Side-chain recognition between a nanobody and a mycobacterial ESX-1 secretion-associated protein

The target, an ESX-1 secretion-associated protein from Mycobacteriaceae: MAVDSGAMLSGMAAAYVAGSAAVQAILDRNGALANKIGGAVRDVESLRCSVASPDEDVIATVDGLQRVAALYLEPGVMSRCGADRLAELVTETVLAAGEVAAERVRGIRAGYFLPESAPVQSE

The starting nanobody (VHH): ELQLVESGGGLVQAGGSLTVSCAASGFTFSFRSLGWSRQAPGKERELVAMISTRGDTNYADTVEGRFTISRDNAKNTLYLQMNSLKPEDTAMYYCVAAYTDELVDDPDDVNYWGQGTQVTVSG

The site combined a helical face of the target, from L89 to R104, with a strand and loop from S50 to E56. Target glutamates E56, E92, E99 and E103 lay among nonpolar residues such as P54, L95, A96 and V100. Numbering is sequential along each chain and follows no antibody scheme.

In the starting binder, CDR1 residues F27, T28 and F31 rested on the helix, and F31 also reached the strand and loop. Binder R32 paired with target E103, and R54 of CDR2 with target E56. From CDR3, Y99 lay against target V100 and R104. All structures and outcomes here reflect how a predictive model saw the interface, and none was measured in a laboratory.

1. F31->Y + Y99->F outperformed the starting design in silico. Binder Y31 kept the old ring's contacts with target V51 to P54, E92, T93 and A96, and added hydrogen bonds to the side chain and backbone of target T93. Binder F99 stayed on target V100 but exchanged R104 for E99 and E103. As the pose shifted, binder R32 moved its salt bridge from target E103 to E99. The new hydroxyl at 31 may have helped, but neither replacement was tested alone. Both were carried forward.

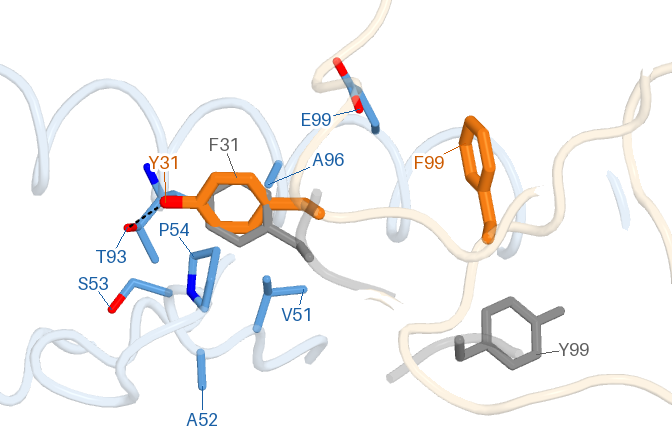
F31->Y + Y99->F near target P54, T93, A96 and E99, with old side chains gray, new ones orange and target residues blue. Each close-up shows one of several predicted models, with close polar atoms joined by dashes; a bond that most other predictions lack is treated as absent in the text.

2. N111->D was predicted to destabilize the complex and was dropped. In CDR3, the asparagine had hydrogen-bonded to target E103. Aspartate has nearly the same shape but lacks the amide donor, and it set a negative charge beside that glutamate, making repulsion the likely cause.

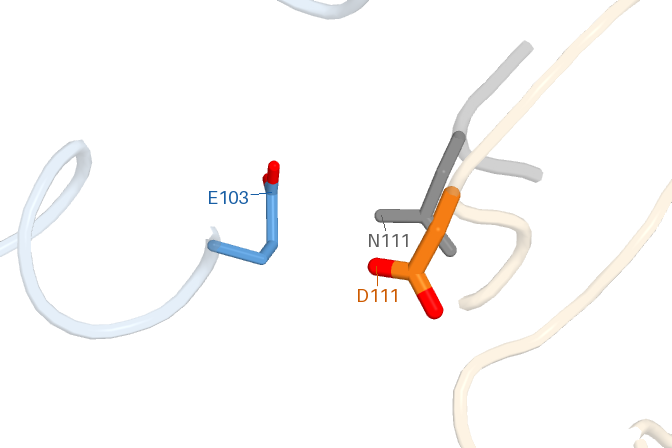
N111->D beside target E103.

3. With R32->S, predicted affinity decreased sharply. The arginine had formed a salt bridge with target E99 and a hydrogen bond to the backbone of target A96. The serine design could not be placed reliably, plausibly because a short, neutral side chain supplies neither the reach nor the charge.

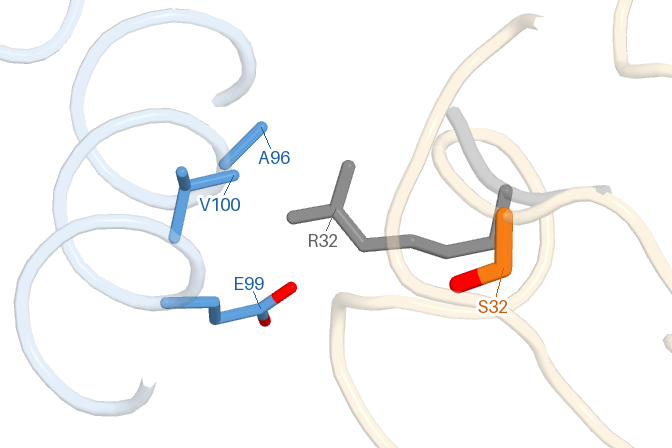
R32->S, overlaid on the earlier pose, with target A96, E99 and V100.

4. T28->R left predicted affinity about unchanged. Arginine preserved threonine's packing against target L95, A96 and E99 and formed salt bridges with E92 and E99. The pose shifted, however, and binder Y31 and R32 lost their hydrogen bonds to the target backbone. Gains and losses may have cancelled, and the running best kept T28.

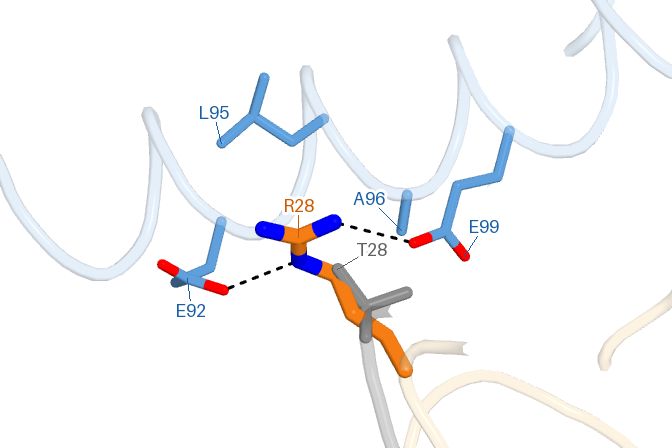
T28->R with target E92, L95, A96 and E99.

5. F27->V + S30->G gave a far poorer predicted binder. In the running best, F27 only grazed target E99, and S30 only grazed target P54, yet this design found no convincing position. Such slight contacts do not explain the result, and the two replacements could not be separated here.

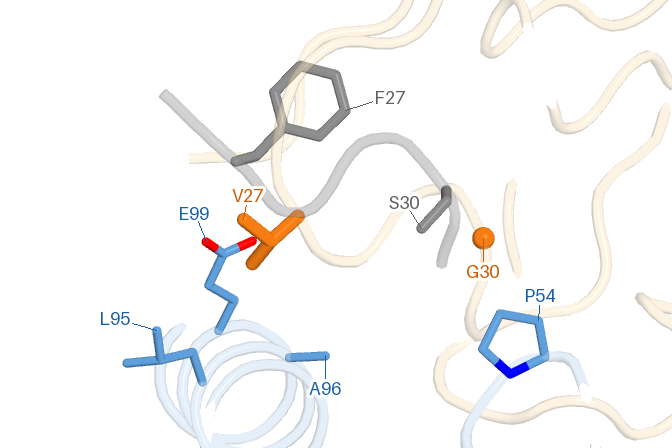
F27->V + S30->G with target P54, L95, A96 and E99.

6. The predicted effect of Y31->T + F99->Y was strongly negative, and the binding geometry became uncertain. Threonine lacks the ring with which binder Y31 had spanned the target's helix, strand and loop. Tyrosine at 99 had already sat on target V100 in the starting design, so position 31 was the likelier cause.

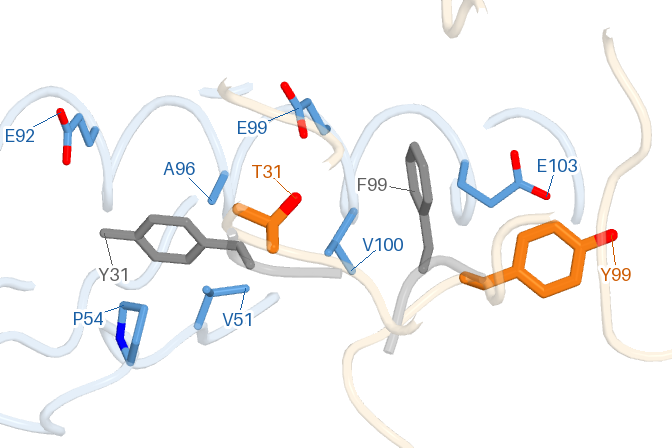
Y31->T + F99->Y, overlaid on the earlier pose, with target P54, E92, A96, V100 and E103.

7. F27->N + R32->K underperformed badly in silico, yielding no dependable pose. Lysine kept the charge but may not have reproduced arginine's simultaneous bonds to target E99 and the A96 backbone. Losing the ring at binder position 27 could equally have disturbed CDR1.

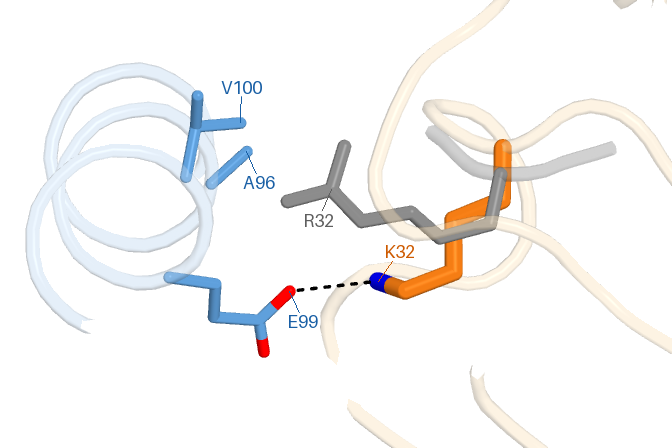
R32->K with target A96, E99 and V100.

8. T28->W was predicted to destabilize the complex severely. Threonine had fitted against target L95 and A96 while hydrogen-bonding to E99. No trustworthy arrangement emerged with tryptophan, whose rigid, bulky ring may have been hard to fit so close to the helix.

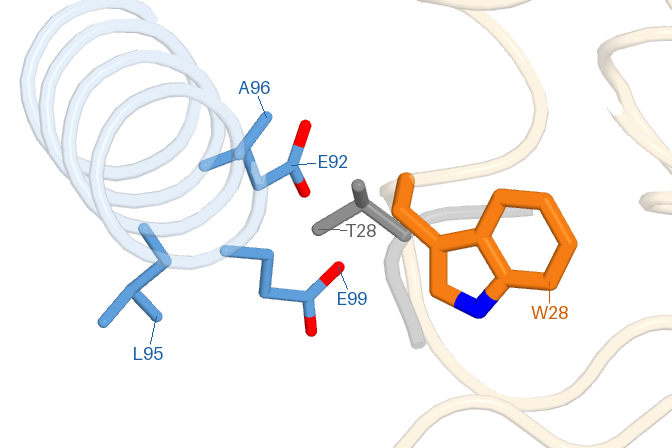
T28->W with target E92, L95, A96 and E99.

9. S30->G alone greatly decreased predicted affinity, leaving the binder without a clear placement. It could therefore have sufficed for the loss in design 5, so the role of binder F27 remained open. Serine had scarcely brushed target P54, which suggests that glycine acted by loosening CDR1.

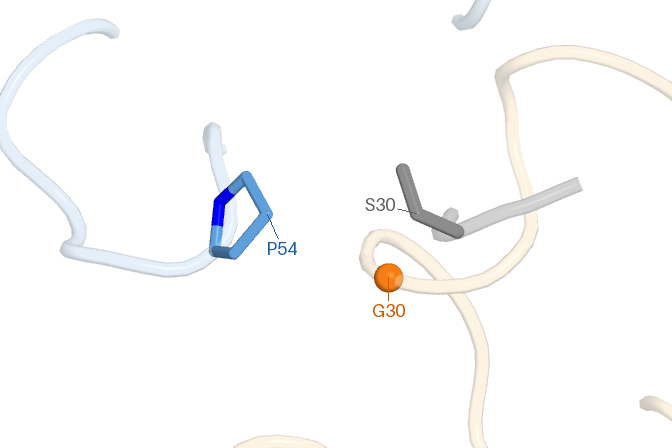
S30->G beside target P54.

10. Y31->G made a much poorer predicted binder, with no reliable pose. Glycine left no side chain to fill the space between target P54 and A96 or to bond with T93, and it may also have made the loop more flexible.

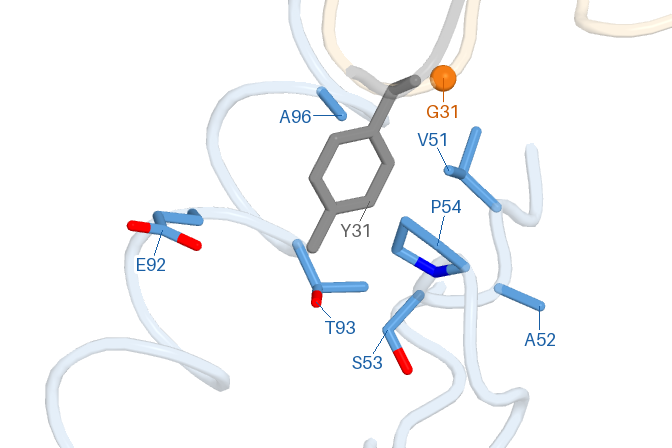
Y31->G, overlaid on the earlier pose, with target V51 to P54, E92, T93 and A96.

11. For Y31->P, the predicted effect was large and negative, and again no credible pose was found. Proline restricts the backbone where glycine frees it, but neither offers tyrosine's broad face. Their shared outcome pointed to the loss of aromatic packing.

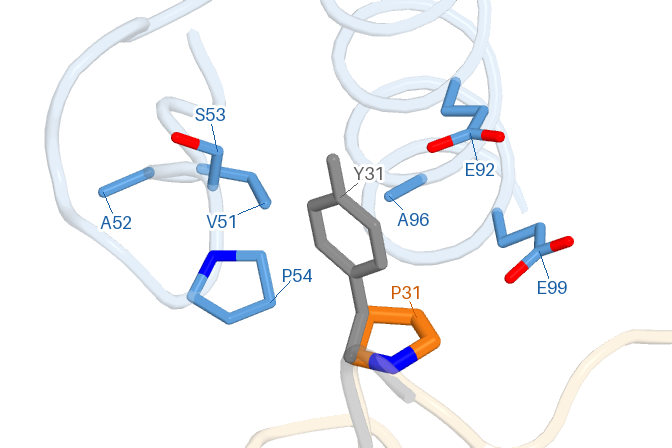
Y31->P, overlaid on the earlier pose, with target V51 to P54, E92, A96 and E99.

12. D101->N was predicted to stabilize the complex and joined the running best. The CDR3 aspartate had made no lasting contact, whereas asparagine hydrogen-bonded to target E56. Exchanging a negative charge for a donor probably suited this acidic site, mirroring design 2. The pose also moved: binder R32 regained target E103, F99 regained target R104, and framework W113 settled against target E103. Meanwhile binder T28 left target L95, and Y31 and R32 gave up their bonds to the target backbone.

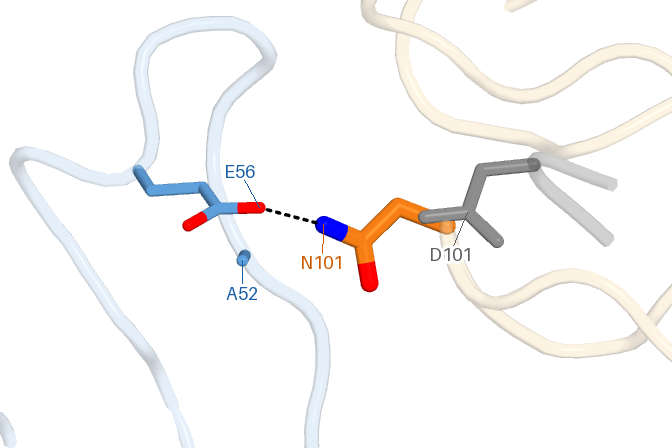
D101->N with target A52 and E56.

13. T28->R, now alongside N101, increased predicted affinity and was carried forward. Threonine had been left with only its hydrogen bonds to target E99. Arginine retained the one made by the backbone, lay along target L95, A96 and E99, and formed salt bridges with E92 and E99. It had made the same contacts in design 4, but this time nothing was lost elsewhere, which may explain why one replacement fared differently in two backgrounds.

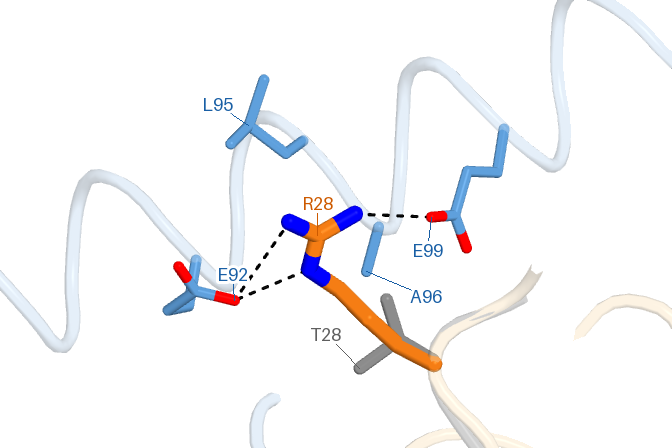
T28->R with target E92, L95, A96 and E99.

14. R28->H + Y112->K roughly tied with the running best in silico and was not adopted. Histidine kept arginine's packing and reached target E92 and E99 through hydrogen bonds, hinting that salt bridges were not essential there. Neither residue at binder position 112 held a steady contact. Binder Y31 gained packing against target V51 but lost its bond to T93.

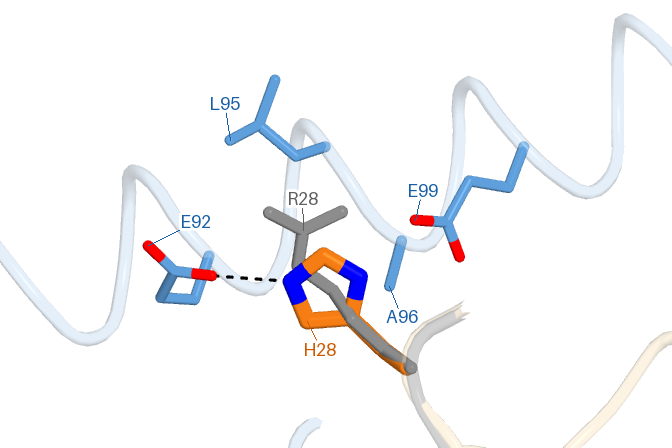
R28->H with target E92, L95, A96 and E99.

15. The predicted effect of F99->Y was essentially neutral, so F99 stayed. Both rings rested on target V100 and R104. Elsewhere, binder T53 gained contacts with target P54, while binder N111 lost its bond to target E103. This indifference to the hydroxyl suggested that Y31 had driven the gain in design 1, although the background had since changed.

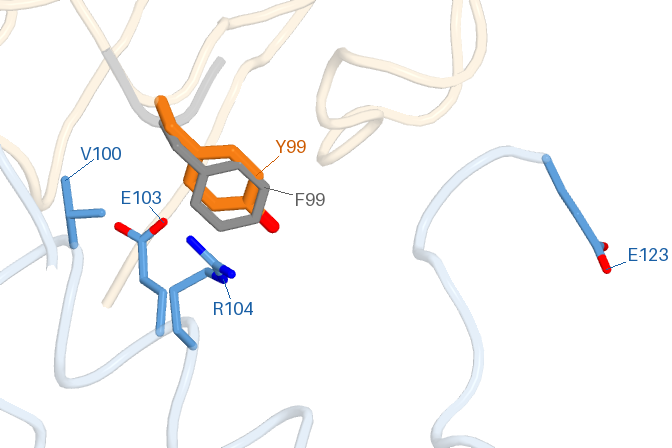
F99->Y with target V100, E103 and R104.

16. R28->N underperformed the running best by a wide margin in silico. Asparagine kept only the backbone hydrogen bond to target E99, losing both salt bridges and the packing along the helix. It was apparently too short to span the two glutamates and too polar to cover target L95 and A96.

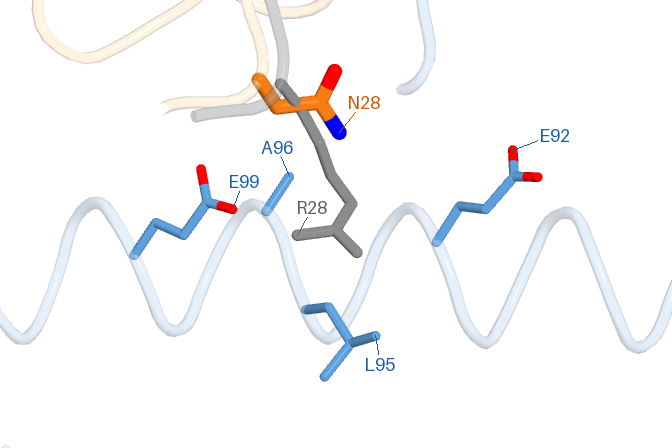
R28->N with target E92, L95, A96 and E99.

17. Predicted affinity decreased steeply with R28->P, and the binder could not be positioned with confidence. Proline removes the long charged side chain and has no backbone NH, so it probably forfeited even the bond to target E99 that threonine, arginine, histidine and asparagine had all made.

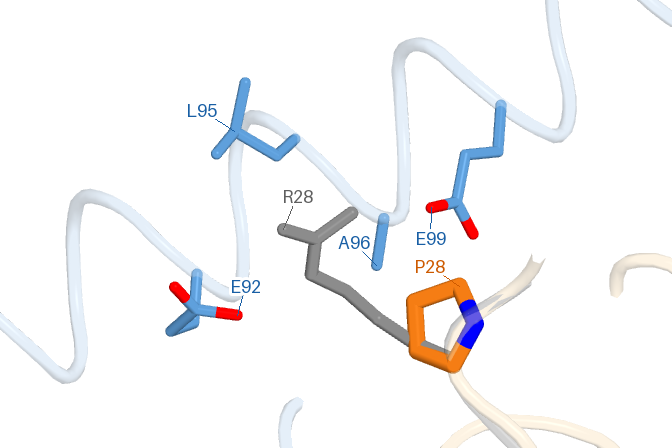
R28->P, overlaid on the earlier pose, with target E92, L95, A96 and E99.

18. F99->M was about as good a predicted binder as the running best and was not retained. Methionine covered target V100 and R104 as phenylalanine had, suggesting that nonpolar bulk served without a ring. Binder Y31 and T53 gained contacts, while R32, N111 and W113 each lost one.

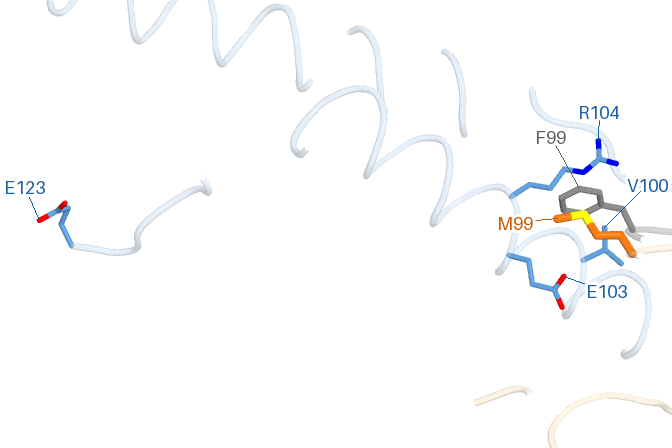
F99->M with target V100, E103 and R104.

The best overall was design 13, carrying T28->R + F31->Y + Y99->F + D101->N. It far outperformed the start in silico, although confidence in its predicted interface was only moderate.

Its sequence: ELQLVESGGGLVQAGGSLTVSCAASGFRFSYRSLGWSRQAPGKERELVAMISTRGDTNYADTVEGRFTISRDNAKNTLYLQMNSLKPEDTAMYYCVAAFTNELVDDPDDVNYWGQGTQVTVSG

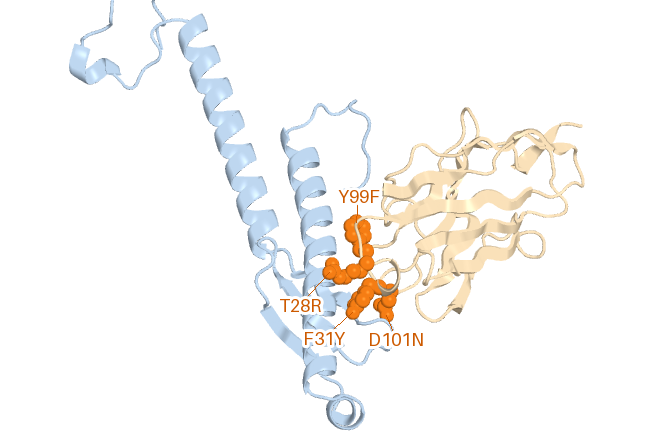
The final complex, with the target pale blue, the binder pale orange and side chains that differ from the start as orange spheres.

The predictions favored a binder anchored by CDR1 that met the target's glutamates with positive charges or hydrogen-bond donors. At binder position 31 they favored an aromatic ring between the target's helix and loop, with tyrosine also bonding to target T93. Position 28 did best with a side chain that covered target L95 and A96 and reached both E92 and E99, meaning arginine or perhaps histidine. Binder R32 and R54 supplied salt bridges to target E103 and E56, though R54 was never varied. In CDR3, asparagine was preferred to aspartate at 101 and 111, while 99 accepted phenylalanine, tyrosine or methionine.

The predictions disfavored acidic side chains facing the glutamates, glycine at binder position 30, loss of the aromatic ring at 31, serine at 32, and tryptophan, asparagine or proline at 28.